Biochemist: The target is the ribonuclease VapC from a Vulcanimicrobiota bacterium: MIALDTNVIIDIEEGSPDSAERAMRAIERVGERAGIVICGIVYAELYARPQHDANHLDDALRTARIAVDLQLTAEIWREAGHAYAAYARRRRAAGGDSPRRILADFVIGAHARAVGSLVTRDAAFYRRAFPELRVIAVDELDEAPDRA

The starting binder is a nanobody: QVQLQESGGGLVQAGGSLRLSCAASGNIDYIFFMGWYRQAPGKERELVASISYGGSTNYADSVKGRFTISRDNAKNTVYLQMNSLKPEDTAVYYCAALVMQASPRNPGTRKLSLYWGQGTQVTVSS

Predicted complex (target, then binder):
Amino acid sequence: MIALDTNVIIDIEEGSPDSAERAMRAIERVGERAGIVICGIVYAELYARPQHDANHLDDALRTARIAVDLQLTAEIWREAGHAYAAYARRRRAAGGDSPRRILADFVIGAHARAVGSLVTRDAAFYRRAFPELRVIAVDELDEAPDRA
Amino acid sequence: QVQLQESGGGLVQAGGSLRLSCAASGNIDYIFFMGWYRQAPGKERELVASISYGGSTNYADSVKGRFTISRDNAKNTVYLQMNSLKPEDTAVYYCAALVMQASPRNPGTRKLSLYWGQGTQVTVSS
């Protein structure tokens, strides 16, 4: 399974036509072999956007073959808390000047760790917070050879 | 301003075949996904089949091996070939299209919108 971060879906909706088409093709190619999922945090963030009519978002995700995984095991919650605590320690040691991350980001990462991989625009953060997570940056999706 | 025109529904005996068509028209840059949903009386609407811009297909387990989805990107048209029909396939069938609509006057503004047809009745008699 490949989890999508919210910013990937936003890029498809708000990006240039070329950028959106490349991202969607890459996700479709990966999704055929691995399946595509979003966690409950990403789902809620999409529902909060004004361009997502509540009656249409579920059908749009289903039509695009993006599954919604609302289940968070105790292990996912514990891993999110552990990663958040480690981040908080690193941020305090660095003086606390960087923008603060919220727990929701660590739940996204912990869920992605449990299901396999994460696609995100924020690859540097997730690689640091979750060193064992396979993180795919949006730009890296285009680099695979495709002989159709 | 996108319209979906469905055709091909009707009454058929069990074991028979029907071919549904859905043509999309209007303000379309391109269509990411097209698909067919169905809703039987008293049941939730369900995805029957979908097809991506690149031609990747997905089917509900209940129709796999009997139904085939295809699309013609030049005509913005999706087809559902329904073979070996069963009474349980009786439903209103809805076309859906996930459409990118570009605005050249406002380059930072794009919309990815889901559009629906009005539905076509499929009735499979015993």

How does it sit?

Structural biologist: Against a mostly helical surface. Numbering each chain sequentially, the binder's CDR1 touches target Ile12, Met24, Thr63 and Ala64, and CDR2 meets target Glu28, Glu32 and Arg65. CDR3 and the framework cover target Ile12, Glu13, Pro17 and the helix from Asp59 to Thr63. All structures and binding outcomes here are computed, not measured.

Biochemist: The first substitution in the binder is Thr57Ala, in CDR2, where the backbone hydrogen-bonds to target Arg65. Does it enhance binding?

Structural biologist: Yes, predicted binding improves, and this becomes the working design. Ala57 only grazes Arg65, but binder Phe32 gains contact with target Glu28, and binder Leu114 with target Ala60. The nanobody may settle slightly differently.

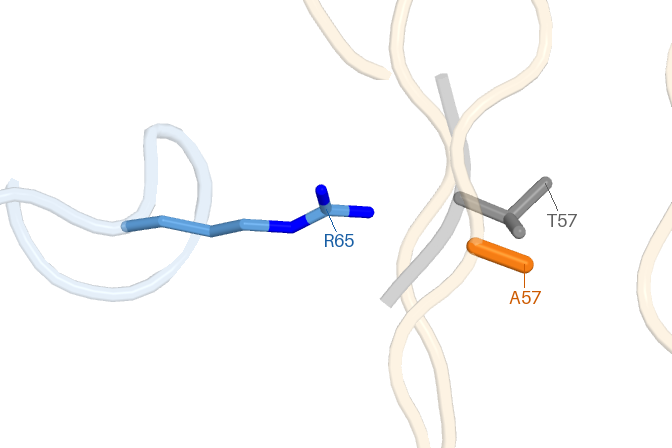
Thr57Ala beside target Arg65, with the old side chain gray, the new one orange and target residues blue. Dashes in these pictures mark polar contacts in a single prediction; a bond that most other predictions lack is treated as absent in the text.

Biochemist: Leu112 in CDR3 rests against target Glu13. Is Leu112Trp an improvement?

Structural biologist: No, a large predicted regression, with no reliable binding pose. The indole is probably too bulky for the space leucine occupies.

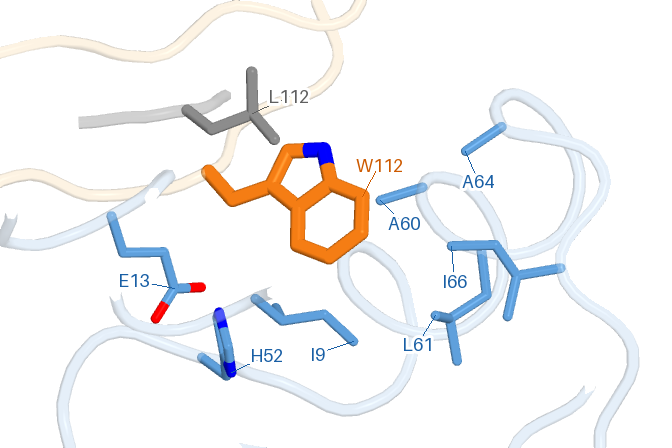
Leu112Trp with nearby target residues, including Ile9, Glu13 and Leu61.

Biochemist: Tyr30 in CDR1 lies against target Glu21. Does Tyr30His make the binder stickier?

Structural biologist: No, it is predicted to be about equally sticky, so tyrosine stays. Histidine hardly reaches Glu21, while binder Phe33 picks up target Met24, perhaps in compensation.

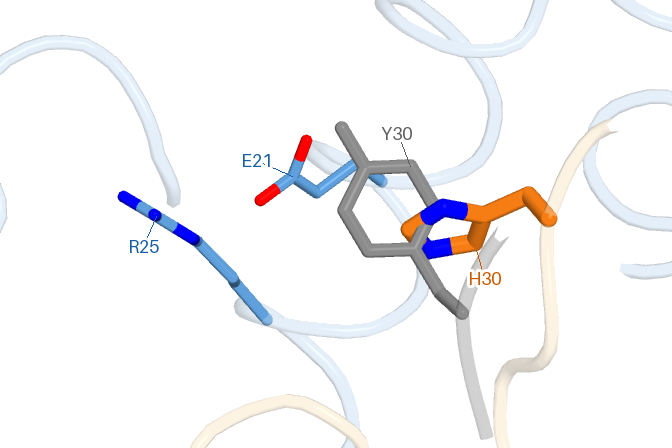
Tyr30His near target Glu21 and Arg25.

Biochemist: Ile51 in CDR2 has no consistent target contact. What does Ile51Leu do to the strength of the complex?

Structural biologist: It weakens it greatly in the prediction, leaving no trustworthy pose. Contacts don't explain this; isoleucine's shape may support the loop from within.

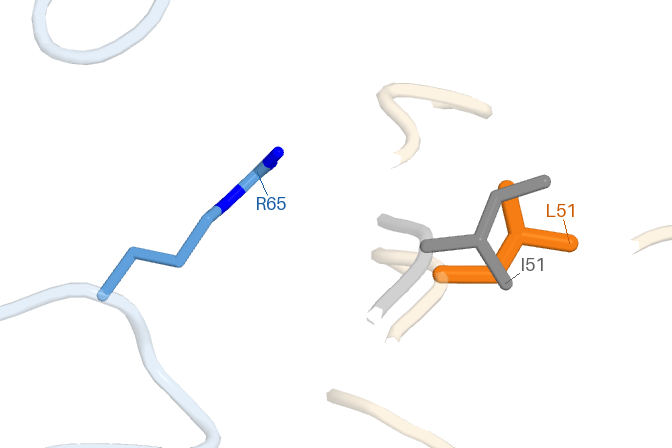
Ile51Leu with target Arg65.

Biochemist: Next, Tyr53Thr in CDR2 with Leu98Ile and Leu114Val in CDR3. Tyr53 hydrogen-bonds to target Arg25 and, through its backbone, Glu28. Leu98 touches target Ala60 and Ala64, and Leu114 covers target Asp59, Ala60 and Thr63. Does this mutant bind better?

Structural biologist: No, predicted binding drops sharply, and the pose becomes uncertain. All three replacements branch close to the backbone and may lack reach, but none can be blamed individually.

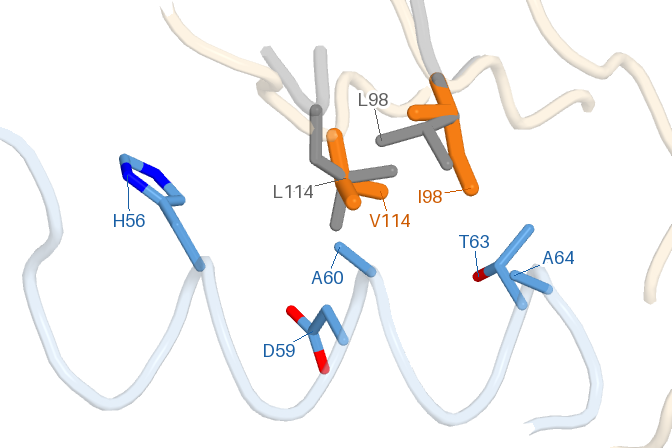
Leu114Val and Leu98Ile near target Asp59, Ala60, Thr63 and Ala64.

Biochemist: Asn58 in CDR2 leans on target Arg65. Does Asn58Tyr represent an improvement?

Structural biologist: No, predicted binding is neither better nor worse, and asparagine stays. Tyrosine also lies against Arg65, but binder Ser56 loses a hydrogen bond to that arginine, so the ring seems to bring no net benefit.

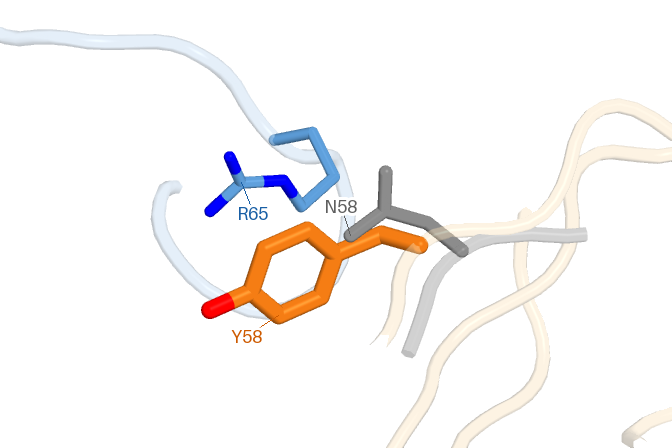
Asn58Tyr beside target Arg65.

Biochemist: Now Phe33Leu, Ser50Tyr and Leu114Gln, one per CDR. Phe33 covers target Thr63, Ala64 and Arg65, Ser50 brushes Thr63 and Arg65, and Leu114 sits on target Asp59, Ala60 and Thr63. Is this stickier?

Structural biologist: No, it is expected to be far less sticky, with no convincing pose. Losing a ring, crowding a small site or making a hydrophobic contact polar could each contribute.

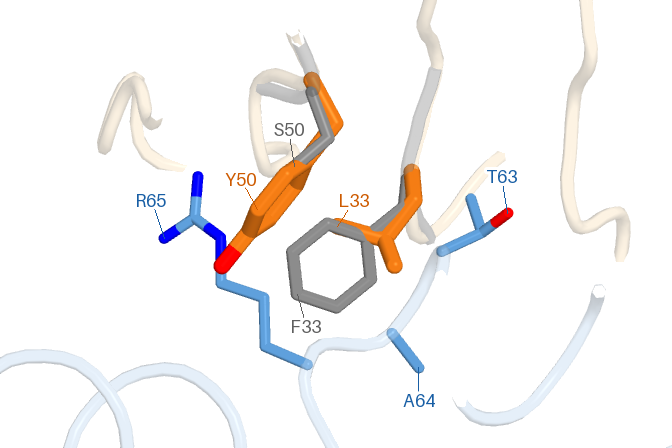
Ser50Tyr and Phe33Leu, laid onto the earlier design's pose, near target Thr63, Ala64 and Arg65.

Biochemist: Met100 in CDR3 contacts target Met24. How does Met100Leu affect the complex?

Structural biologist: It strengthens it in the model and joins the working design. Leucine keeps the Met24 contact. Being less flexible, it may fit this hydrophobic patch at a lower entropic cost.

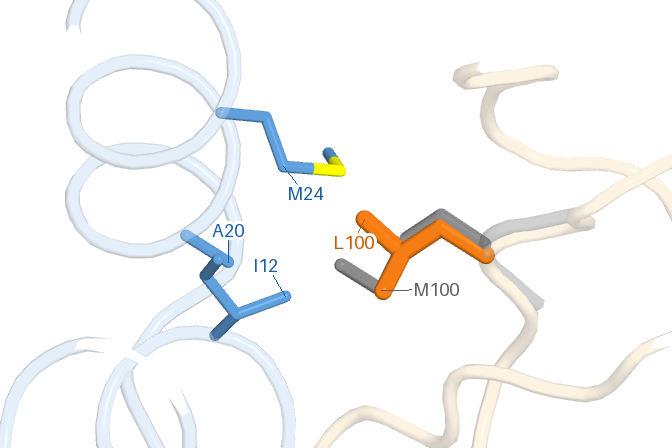
Met100Leu near target Ile12, Ala20 and Met24.

Biochemist: Tyr30 now touches target Glu21, Met24 and Arg25. Does Tyr30Ile enhance binding?

Structural biologist: No, it reduces predicted binding and is set aside. Isoleucine keeps only Glu21, and binder Tyr53 loses its backbone bond to target Glu28. Binder Phe32 and Phe33 gain some packing, apparently too little in this setting.

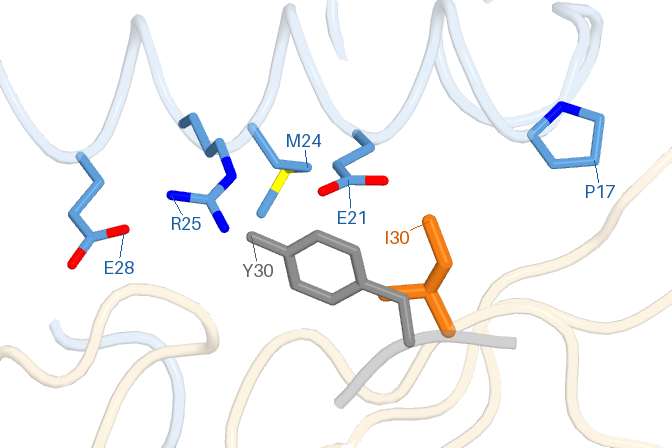
Tyr30Ile near target Glu21, Met24 and Arg25.

Biochemist: What about Phe33Leu alone, changing the ring over target Thr63, Ala64 and Arg65? Is that an improvement?

Structural biologist: No, a severe computed regression, without a dependable pose. This substitution could by itself account for the earlier triple mutant's result. The broad, flat ring probably covers this surface as leucine cannot.

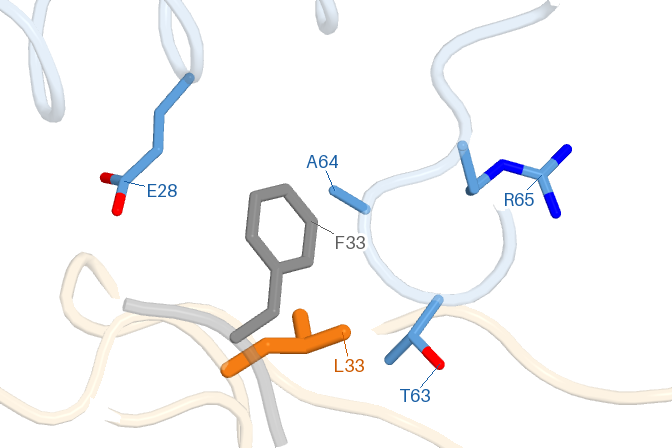
Phe33Leu near target Glu28, Thr63, Ala64 and Arg65.

Biochemist: Arg110 in CDR3 lies against target Pro17. Does Arg110Asp make it stickier?

Structural biologist: No, far less sticky by prediction, and no clear pose emerges. Aspartate is shorter and brings negative charge near target Glu13 and the loop's backbone carbonyls, which likely suit arginine better.

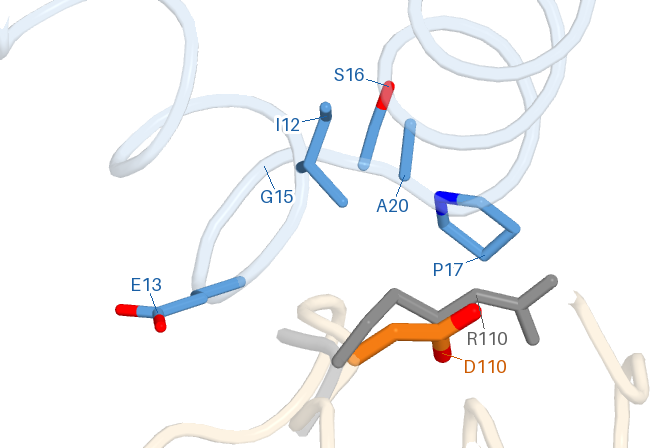
Arg110Asp near target Ile12, Glu13, Gly15 and Pro17.

Biochemist: Phe32 in CDR1 sits on target Met24 and Ile27. What does Phe32Trp do to the complex?

Structural biologist: It is predicted to strengthen it, so the working design takes tryptophan. The indole keeps both contacts, reaches target Ile12 and hydrogen-bonds to target Glu28. A larger hydrophobic ring with a donor seems to suit a greasy patch bordered by an acid. Binder Arg110 also gains hydrogen bonds to the target backbone at Ile12 and Gly15.

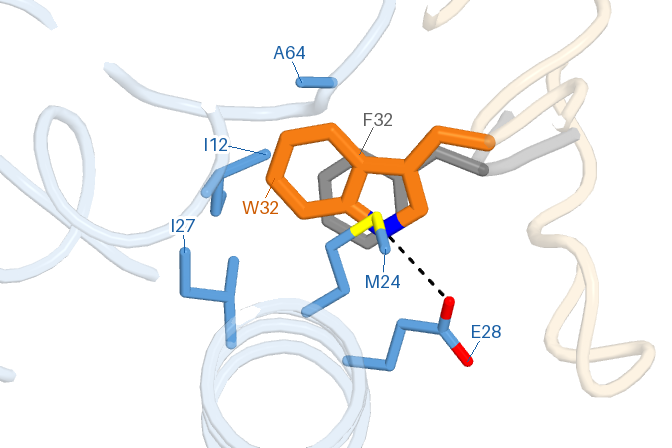
Phe32Trp among target Ile12, Met24, Ile27 and Glu28.

Biochemist: Arg105 in CDR3 makes no lasting target contact. Does Arg105Val enhance binding?

Structural biologist: No, modelled binding is essentially unaltered, and arginine stays. Valine makes no lasting contact either, so the position probably lies outside the interface.

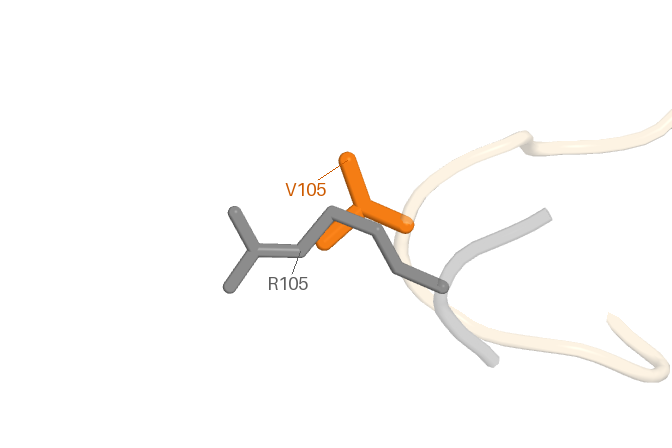
Arg105Val, with no target residue close enough to be drawn.

Biochemist: Next come Phe33Gly, Tyr53Asp and Leu114Phe. Phe33 touches target Glu28, Thr63 and Ala64, Tyr53 skims Glu28, and Leu114 still covers target Asp59, Ala60 and Thr63. An improvement?

Structural biologist: No, a large predicted step back. Phe114 adds target His56, but Gly33 scarcely touches Thr63, and Asp53 puts like charge beside Glu28. The missing ring and the repulsion are plausible causes, though their effects can't be separated.

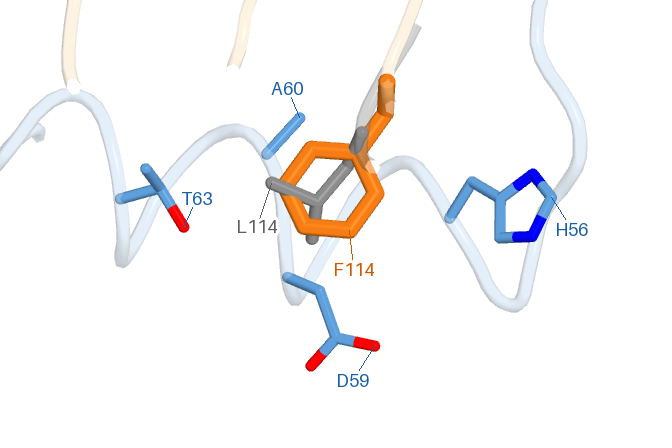
Leu114Phe near target His56, Asp59, Ala60 and Thr63.

Biochemist: Back at Asn58, against target Arg65, is Asn58Asp stickier?

Structural biologist: No, about equally sticky in the prediction, so it isn't kept. Aspartate touches Arg65 without forming a salt bridge. With tyrosine also neutral, this position appears tolerant.

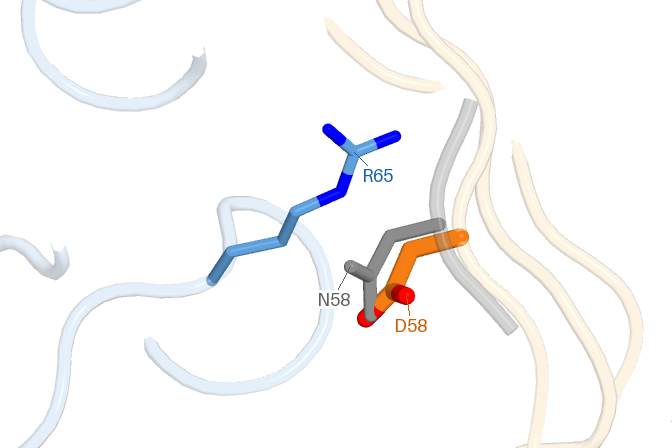
Asn58Asp beside target Arg65.

Biochemist: Ser52 in CDR2 touches and hydrogen-bonds to target Glu28. What does Ser52Gly do to binding strength?

Structural biologist: Nothing notable is predicted, and serine remains. Glycine loses that bond, but binder Tyr53 regains a backbone bond to Glu28, which may offset the loss.

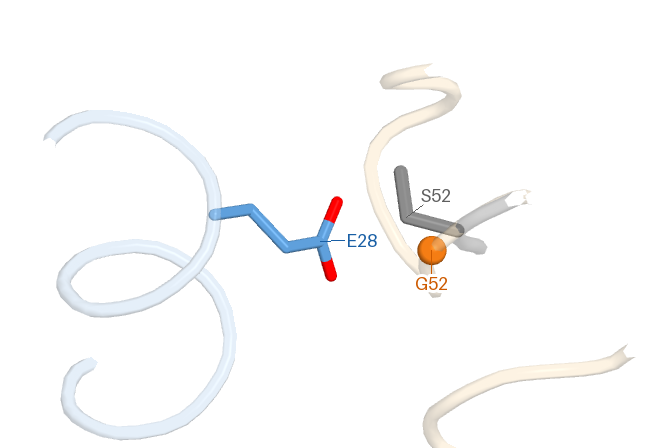
Ser52Gly beside target Glu28.

Biochemist: Now Tyr30Ile with Lys111Arg and Ser113Asn, the latter two in CDR3. Tyr30 here touches target Met24, Lys111 grazes target Glu13 and Gln51, and Ser113 has no regular partner. Does this mutant enhance binding?

Structural biologist: Yes, predicted binding improves, and all three enter the working design. Arg111 forms a salt bridge with Glu13 and lies against target Arg49 despite their like charges. Ile30 touches target Glu21 and Met24, while Asn113 brushes target His52 and His56. The salt bridge is an appealing explanation, but it isn't isolated. Tyr30Ile was unfavorable alone, before Trp32 arrived, so it may depend on context or simply be carried by the others.

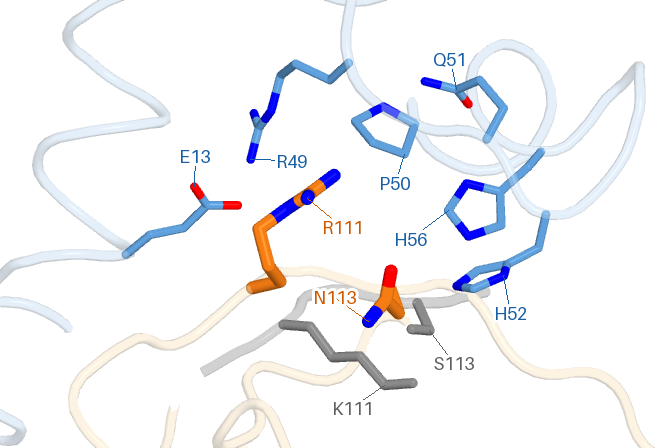
Lys111Arg and Ser113Asn near target Glu13, Arg49, His52 and His56.

Biochemist: Leu98 now only lightly touches target Ala60 and Ala64. Is Leu98Asn an improvement?

Structural biologist: No, a large predicted regression, so leucine stays. Asparagine hydrogen-bonds to the Ala60 backbone and touches target Thr63, but binder Leu114 loses its backbone bond to target His56. Burying an amide beside these alanines may cost more than one hydrogen bond repays.

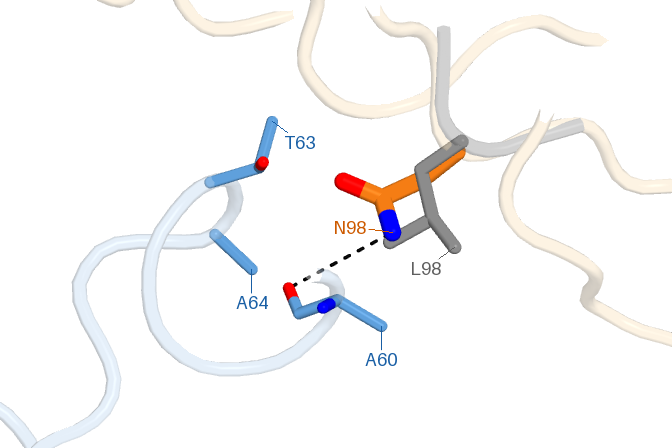
Leu98Asn near target Ala60, Thr63 and Ala64.

Biochemist: Which design is best overall?

Structural biologist: The one carrying Tyr30Ile, Phe32Trp, Thr57Ala, Met100Leu, Lys111Arg and Ser113Asn. It is predicted to bind far better than the start, with a confidently modelled interface: QVQLQESGGGLVQAGGSLRLSCAASGNIDIIWFMGWYRQAPGKERELVASISYGGSANYADSVKGRFTISRDNAKNTVYLQMNSLKPEDTAVYYCAALVLQASPRNPGTRRLNLYWGQGTQVTVSS

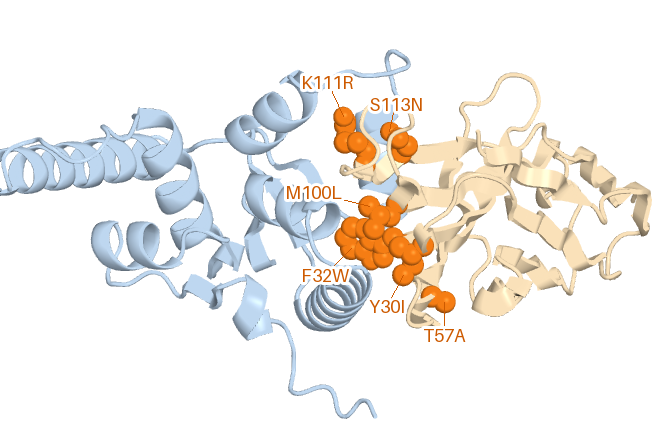
The final complex, with the target pale blue, the binder pale orange and side chains that differ from the start as orange spheres.

Biochemist: So what does this target want from a binder?

Structural biologist: The predictions favor hydrophobic cover for two patches. Binder Trp32 and Leu100 serve the one around target Met24, with the indole also bonding to Glu28. Binder Phe33 and Leu114, with Leu98 nearby and framework Tyr37, Leu47 and Trp116, cover the target helix from Asp59 to Ala64.

Around these, they favor arginines at binder positions 110 and 111, facing the target's Gly15 backbone and Glu13, and CDR2 hydrogen bonds to target Glu28, Glu32 and Arg65. Binder positions 58 and 105 look permissive.

In the binder, they argue against losing the ring at 33, swapping Ile51 for leucine, a polar residue at 98, an acid at 110 or great bulk at 112. Less certainly, they also disfavor an acid at 53, beside target Glu28.